The starting design was a minibinder of 64 residues, two helices joined by a loop, modelled against a DUF1638 domain-containing protein.

Target sequence: MKKGKVIIACQVMKPELDSLAGEDNSIEIRYLEYSLHERPKKMPKLLQEQIDIAEKYASQIVLGYGLCSNGVVGLRAPKQGLIIPKVHDCISLFLGSREAYDKIFRERPGTYYLTPGWVEAGNDPLGYMERDYVPKMGREMAEWGIKEELKNYSHIVLIDTKSRDMEPFRKVAKENAAFLGKEYEEISGSEDYFRKILFGPYDKKDFVILQPGEVMQLEMIL

Starting design: MTREELRRKSLQMIDFLRWLIERAENDQPIGYHSPDPEAHKRNTLDSIRDALAKFQKFVEENFG

Predicted starting complex, target first:
């Protein structure tokens, strides 16, 4: 197998990253299961294990992760260095920049974002209510609980990533909005950050670039 | 609803709210997005803790 760039990313980005990368055999994307976000204290160890595996053969190692799970703090860069998106929230990756996310959040802070990957993982509010809350306490209490948890949100917003037929995801997102009594909107995503992750160039505006042996610190993403 | 059913459901609600607090304190909620996620998490937890306190008081006053 040809030694190349290794991207280590969350499975929720698979539709977008595969769509952009599918023609380039010099890029290997290693996806971690979404369920790891439910155990954020274990994420740094699991990410480091994947980095250590890639160190043995990769020419370059890039993460498709920000601080959205706290999974990157404490990671040690291998001999190739390590390249990490300079974002606090992974939604910034789907919107193409940290600035784009900050602008939308400032305009409407009570927004619950969905992407095709989140819906497929069953991690929309109705999905995780059915998976986690209903078995724990029954439907009546679960429905009350999810509404109470999310009462400060005003909108459910689906990000159109253009990587897939969006209609199945619109159906689910609208069901969530109707159930929660929230407004539904759809916005266009951007490929720009995903293209930078896959193809570079990697600059310090958009990425933390760790030298070999350096350890990722929270303040580096500021 | 019978008095016994009300008591049982109230205790179940207390257990559920405790579980939500423990989950939020140890794990980040799925789909939780904010430029200041710690402040948002704190505000959500304060609301859940207030609800818990109200149910505990209700049970103590009516079934203690």
């Amino acid at each position: 197998m040809k030694k190349g760039k290794v991207i280590i990313a969350c499975q929720v980005m698979k539709p977008e990253l595969d769509s952009l990368a599918g023609e380039d055999n010099s890029i290997e994307i290693r996806y971690l299961e979404y369920s790891l976000h439910e155990r954020p204290k274990k994420m740094p160890k699991l990410l480091q294990e994947q980095i250590d595996i890639a160190e043995k053969y990769a020419s370059q190692i890039v993460l498709g992760y920000g601080l959205c799970s706290n999974g990157v703090v404490g990671l040690r860069a291998p001999k190739q260095g390590l390249i990490i998106p300079k974002v606090h929230d992974c939604i910034s990756l789907f919107l193409g920049s940290r600035e784009a996310y900050d602008k939308i959040f400032r305009e409407r802070p009570g927004t619950y974002y969905l992407t095709p990957g989140w819906v497929e993982a069953g991690n929309d509010p109705l999905g995780y209510m059915e998976r986690d809350y209903v078995p724990k306490m029954g439907r009546e209490m679960a429905e009350w609980g999810i509404k109470e948890e999310l009462k400060n949100y005003s909108h459910i917003v689906l990000i159109d990533t253009k990587s897939r037929d969006m209609e199945p995801f619109r159906k689910v997102a609208k069901e969530n909005a109707a159930f929660l009594g929230k407004e539904y909107e759809e916005i266009s995503g951007s490929e720009d950050y995903f293209r930078k992750i896959l193809f570079g160039p990697y600059d310090k505006k958009d990425f933390v670039i760790l030298q070999p042996g350096e350890v990722m610190q929270l303040e580096m993403i500021l | 609803m019978t008095r016994e059913e009300l008591r049982r459901k109230s205790l179940q609600m207390i257990d559920f709210l405790r579980w939500l607090i423990e989950r939020a304190e140890n794990d980040q909620p799925i789909g939780y997005h904010s430029p200041d996620p710690e402040a948002h998490k704190r505000n959500t937890l304060d609301s859940i803790r207030d609800a818990l306190a109200k149910f505990q008081k209700f049970v103590e006053e009516n079934f203690g």

The binder's first helix lay against a helical part of the target. Its Met13, Phe16, Leu17, Trp19 and Leu20 covered a largely nonpolar patch formed by target Tyr133, Met137, Met141 and Trp144. Salt bridges flanked the patch, from binder Lys9 to target Glu140 and from binder Arg23 to target Asp132. The loop reached across to target Asp89, Tyr101 and Phe105, and the second helix made hydrogen bonds to target Lys151 and Tyr153. All structures here, and every gain, loss or lack of change, were computed rather than measured. Each design was made from, and compared with, the best sequence up to that point, called the parent sequence.

The first design changed binder Arg23 to Trp, replacing the salt-bridge partner of target Asp132. It ranked lower and was set aside. The tryptophan could not be placed with confidence, so its contacts were uncertain, but an uncharged ring cannot pair with a carboxylate as arginine does, and that loss was the likely cost.

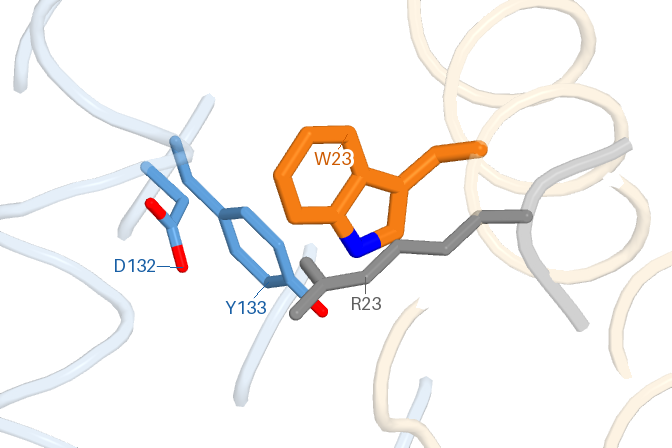
Arg23 to Trp near target Asp132 and Tyr133, with the old side chain in gray, the new one in orange and target residues in blue. Throughout, dashed lines are the polar contacts of just the one model drawn; the discussion ignores those that don't recur across predictions.

The next design combined Asn26 to Gln with Ala51 to Phe. Asn26 had only grazed target Pro40 and Lys41, and Ala51, on the second helix, had just reached target Trp144. Predicted binding was essentially unchanged, and neither substitution was kept. Phe51 packed against Trp144, while Gln26 found no lasting partner and the binder's loop traded some contacts for others. Gains and losses may have cancelled.

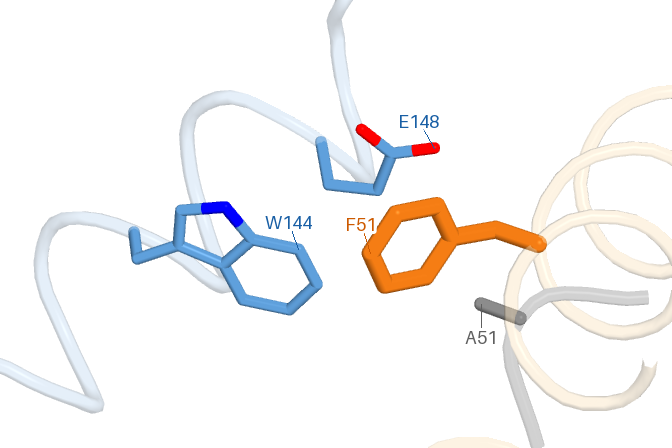
Ala51 to Phe, with target Trp144 and Glu148.

Ser47 to Val altered a second-helix residue that had hydrogen-bonded to target Lys151. The predicted effect was positive, and Val47 entered the parent sequence. Valine rested against the same lysine, and binder Trp19 gained contact with target Asp132. Lysine has a long hydrocarbon stem beneath its charge, and covering it may have been worth more than a hydrogen bond that water could also supply.

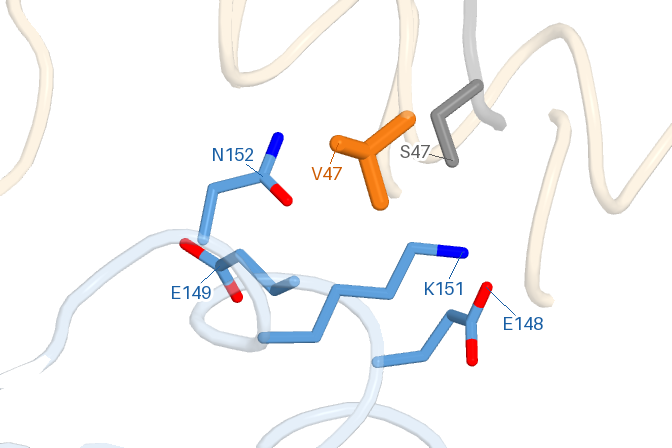
Ser47 to Val, with target Glu148, Glu149, Lys151 and Asn152.

On the first helix, Met13 to Lys replaced a side chain lying on target Met141 and Trp144. Predicted affinity increased, and Lys13 was carried forward. The lysine kept both partners, while binder Phe16, Trp19 and Arg23 picked up packing with target Trp144, Met137 and Tyr133, respectively, and a few other contacts lapsed. Its stem probably stood in for methionine, with the charged tip suited to the nearby aromatic ring or to solvent.

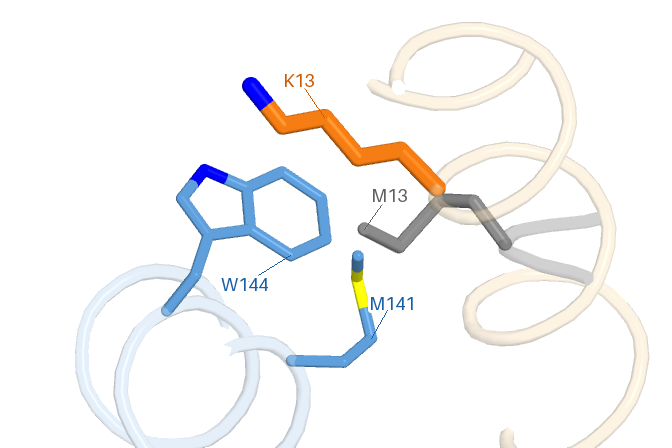
Met13 to Lys, with target Met141 and Trp144.

Lys9 to Met and Ala51 to Leu were tried together. Lys9 had paired with target Glu140, and Ala51 by then sat against target Glu148. The calculation disfavored the design, and it was dropped. Leu51 touched both Trp144 and Glu148 of the target, but Met9 only brushed Glu140 and Met141. Losing the salt bridge was a plausible cause, although the two substitutions could not be separated.

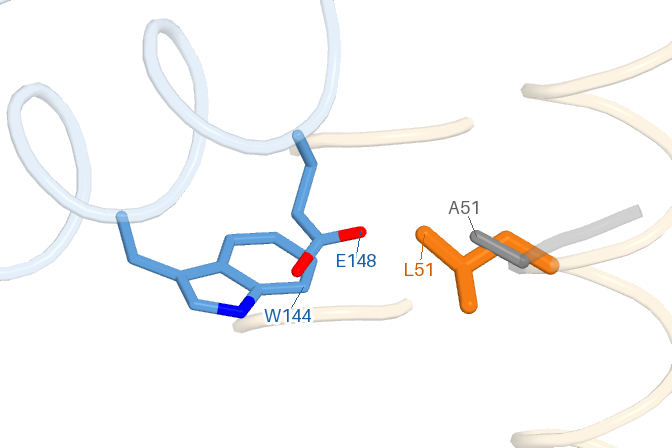
Ala51 to Leu, with target Trp144 and Glu148.

Ala51 to Asn then changed that neighbor of target Glu148 by itself. Predicted binding was reduced, so alanine stayed. The asparagine did form a hydrogen bond to Glu148, but polar groups must shed water to meet, and the new bond may not have repaid that cost. Binder Arg23 also lost its packing against target Asp132.

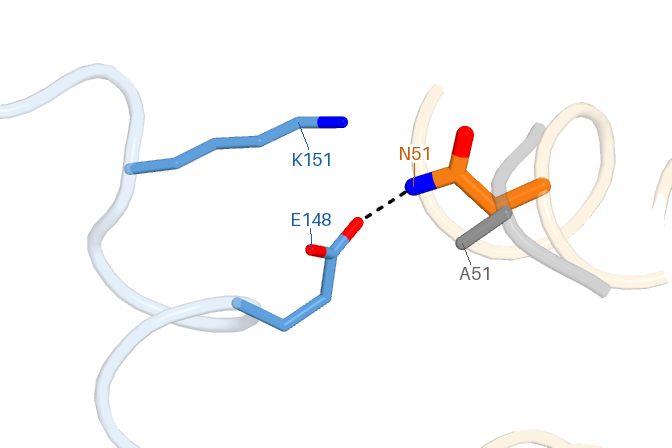
Ala51 to Asn, with target Glu148 and Lys151.

The binder's Glu38 to Lys reversed a charge early in the second helix, where the glutamate had made only glancing contact with target Asn70. This design ranked below the parent sequence and was not kept. The binder shifted, leaving Lys38 just within reach of target His88 and bringing binder Asp36 close to target Asp89. Repulsion between those two acids may have contributed, so the cost of a substitution need not lie at its own site.

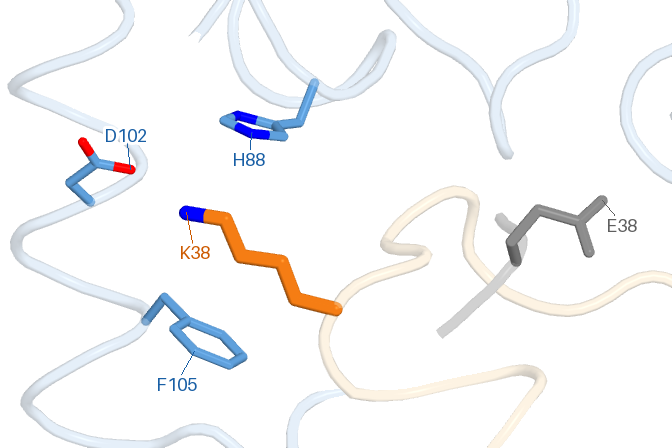
Binder Glu38 to Lys, with the old binder laid onto the new pose beside target His88, Asp102 and Phe105.

Another design paired Phe16 to Tyr with Arg23 to Thr. Phe16 had sat amid target Tyr133, Met137, Met141, Ala142, Trp144 and Gly145, while Arg23 had lain against target Tyr133 and paired with Asp132. The predicted effect was strongly negative, and both substitutions were discarded. In a shifted pose, Tyr16 no longer reached Tyr133 or Ala142, and Thr23 had no stable contact. A hydroxyl forced into nonpolar surroundings, the missing salt bridge, or both could have been responsible.

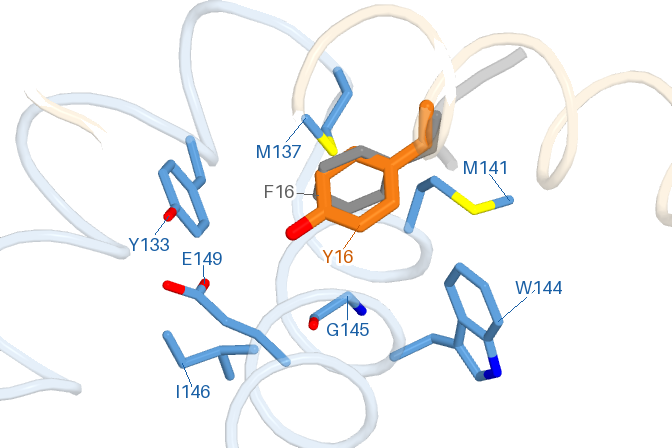
Phe16 to Tyr, with target residues including Tyr133, Met137, Met141 and Trp144.

Trp19 to His put a smaller, more polar ring where tryptophan had spanned target Tyr133, Lys136 and Met137. Predicted affinity decreased sharply, and Trp19 was retained. Histidine reached only Met137, and the neighboring binder Arg23 lost its packing against target Asp132 and Tyr133. The broad indole probably both covered this surface and helped seat the arginine one helical turn away.

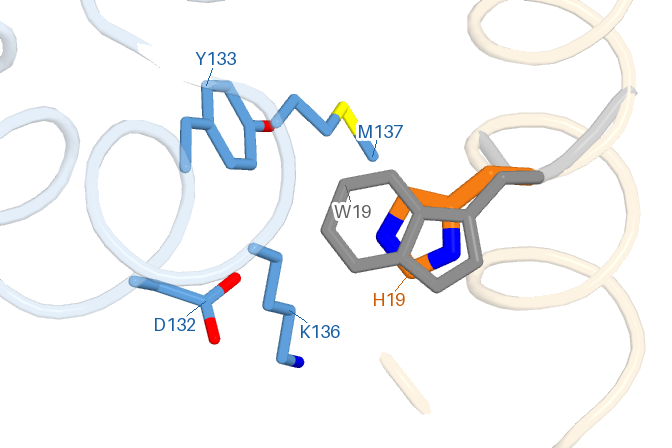
Trp19 to His, with target Asp132, Tyr133, Lys136 and Met137.

In the loop, His33 to Tyr replaced a residue that in the parent sequence touched target Ile91, Tyr112 and Trp118. The design ranked about level, and histidine remained. Tyrosine kept the Trp118 contact, lay against target His37 and Glu38, and hydrogen-bonded to the backbone of that glutamate. Contacts lost elsewhere, including that of binder Trp19 with target Met137, may have offset these additions.

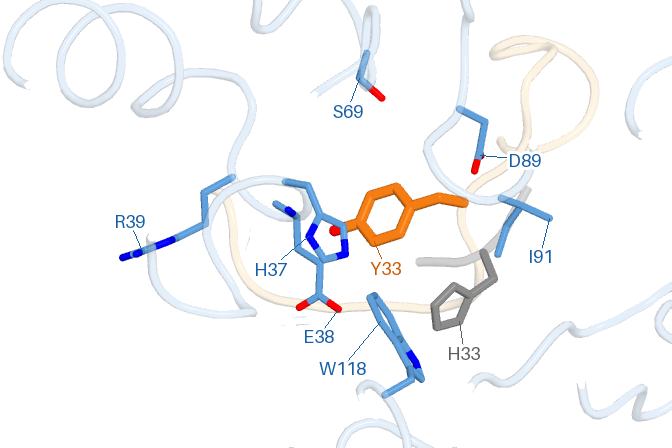
His33 to Tyr, with target residues including His37, Glu38, Ile91 and Trp118.

Phe16 to Arg placed a charge at the position facing the middle of the target's nonpolar patch, around Met137, Met141 and Trp144. It was heavily disfavored by the calculation and was not adopted. The binder took a different pose, in which Arg16 paired with target Asp102 and lay near the like charge of target Arg106. The original site presumably could not accommodate a long, charged side chain.

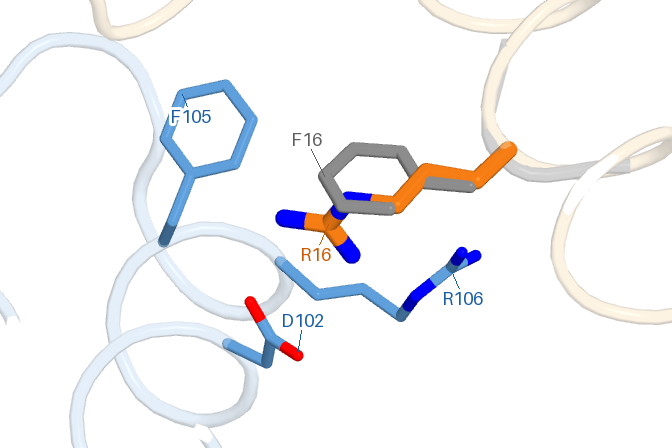
Phe16 to Arg, with the old binder laid onto the new pose beside target Asp102, Phe105 and Arg106.

Arg23 to His returned to the residue that leaned on target Tyr133 and formed the salt bridge with Asp132. Predicted binding was reduced, leaving the parent sequence as it was. His23 made no persistent contact, and binder Trp19 and Asp27 lost packing too. Histidine is shorter and mostly uncharged, so this result, like that for tryptophan, suggested a need for arginine's reach and charge.

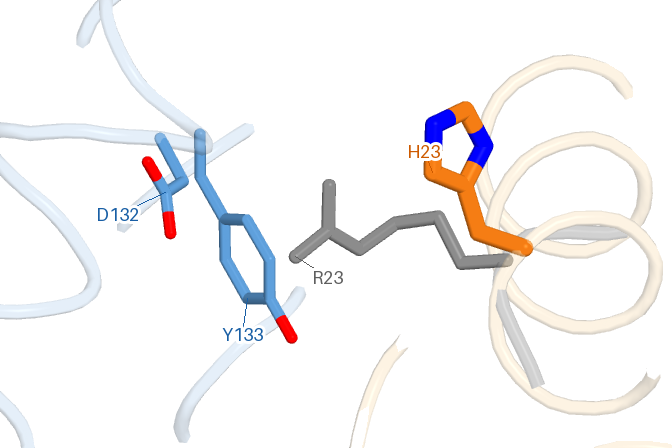
Arg23 to His, with target Asp132 and Tyr133.

Phe16 to Ala and Phe55 to Val removed two aromatic rings at once. The first had contacted the target patch from Tyr133 to Gly145, and the other, on the second helix, had rested on target Trp144. The design ranked far higher and became the parent sequence. Ala16 touched only target Met137, and Val55 scarcely reached Trp144. Elsewhere, binder Trp19 gained packing with target Asp132, binder Leu20 met target Gly145, and binder Gln28 hydrogen-bonded to target Ser69, while some other loop contacts disappeared. Less bulk may have let the binder settle more comfortably, but the contacts did not clearly explain so large a gain, and neither substitution was tested alone.

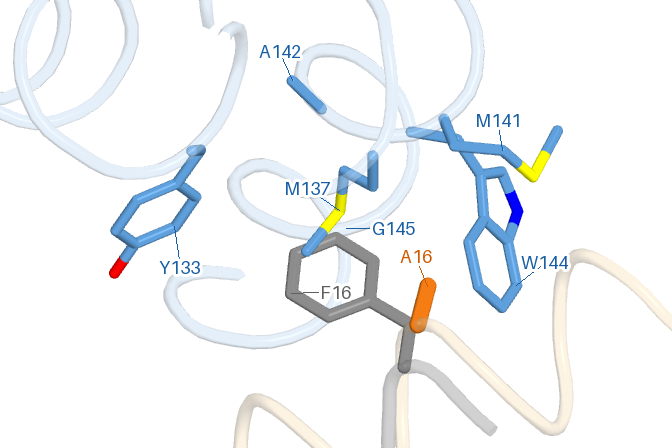
Phe16 to Ala, with target residues including Tyr133, Met137, Met141 and Trp144.

Ile30 to Met came with Val47 to Trp. Ile30, in the loop, had nestled among target Tyr128, Ile146, Glu149 and Leu150, and Val47 had touched target Glu149 and Lys151. Predicted affinity decreased, and the pair was dropped. Met30 exchanged Glu149 and Leu150 for target Tyr112 and Tyr133, while Trp47 spread over target Lys151, Asn152 and Tyr153. The hydrogen bond from binder Gln28 to target Ser69 was lost. The compact, branched residues may have fitted better at one or both sites.

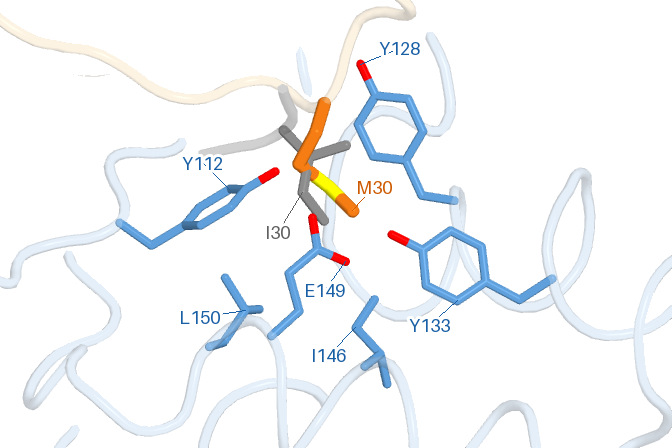
Ile30 to Met, with target residues including Tyr112, Tyr128, Tyr133 and Ile146.

Thr44 to Asp introduced an acid on the second helix, where threonine had lightly touched target Glu149. Predicted binding was greatly reduced, and threonine stayed. Asp44 had no steady partner, the binder shifted, and its Lys13 and Leu17 came away from target Trp144. Repulsion from Glu149 was a likely cause, since charges act on each other even without close packing.

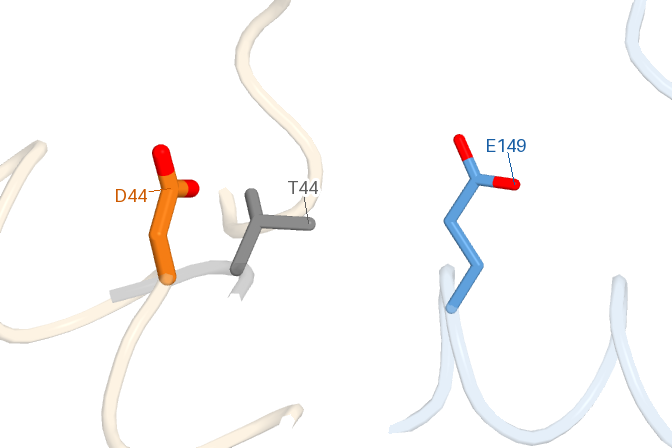
Thr44 to Asp, with target Glu149.

His33 to Arg revisited the loop, where the histidine in this parent sequence hydrogen-bonded to target Asp89 and made a backbone hydrogen bond with target Tyr101. The predicted effect was neutral, and the substitution was not kept. Arginine held no consistent contact with the target, which suggested that the histidine's bonds had added little overall.

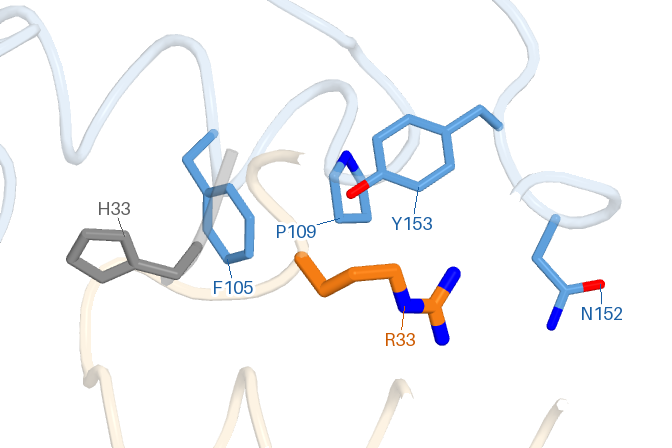
His33 to Arg, with the old binder laid onto the new pose beside target Phe105, Pro109, Asn152 and Tyr153.

Lys13 to Arg was combined with His33 to Leu, changing a partner of target Met141 and Trp144 along with the partner of target Asp89 and Tyr101. Predicted affinity stayed about the same, and the parent sequence stood. Arg13 kept lysine's contacts, as might be expected of another long, positive side chain. Leu33 lay against target Tyr153, and binder Tyr32 gained contacts with target Tyr112 and Tyr113. The loop again seemed able to rearrange at little cost.

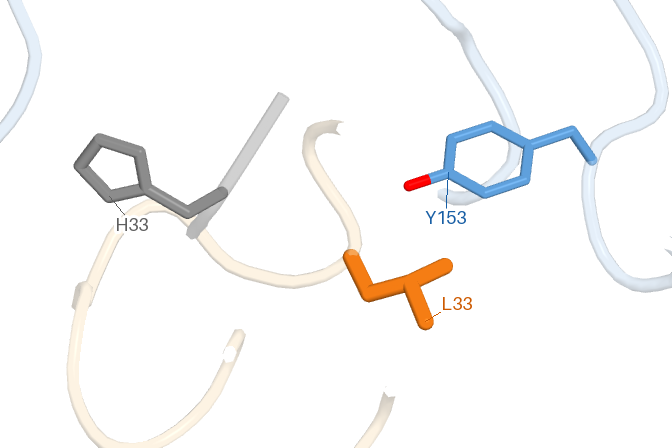
His33 to Leu, with the old binder laid onto the new pose beside target Tyr153.

The best design overall carried Met13 to Lys, Phe16 to Ala, Ser47 to Val and Phe55 to Val. It ranked far higher than the start, and its interface was predicted with confidence.

Final design: MTREELRRKSLQKIDALRWLIERAENDQPIGYHSPDPEAHKRNTLDVIRDALAKVQKFVEENFG

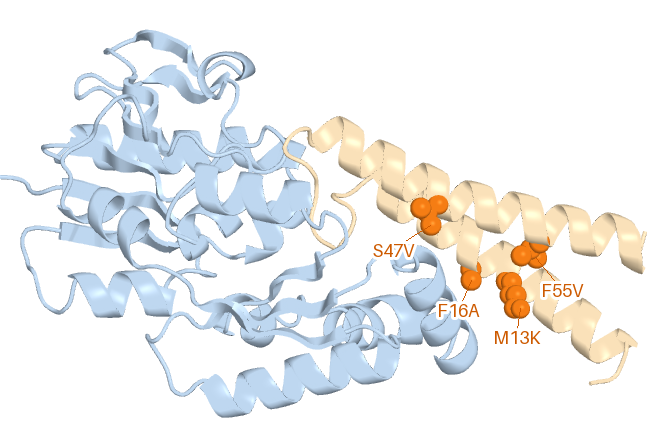
The whole final complex, with the target in pale blue, the binder in pale orange and the side chains that differ from the start as orange spheres.

Against this target, the predictions favored a first helix with a broad aromatic ring at position 19, over target Tyr133 and Met137, and arginine at 23, paired with target Asp132. They also favored a long, positive side chain at 13, against target Met141 and Trp144, and smaller nonpolar residues at 16 and 55, taken together. Binder Leu17 and Leu20, never varied, completed the nonpolar face, and Lys9 kept its salt bridge to target Glu140. On the second helix, valine at 47 suited target Lys151. In the loop, the best design kept Ile30 in its largely nonpolar niche, while position 33 tolerated very different side chains.

The predictions disfavored removing Arg23, shrinking Trp19 to histidine, and placing arginine at 16, lysine at 38, asparagine at 51 or an acid at 44 beside target Glu149. Extra bulk or an added hydrogen bond did not reliably help, and the calculation generally preferred side chains whose size and charge matched the target surface opposite them.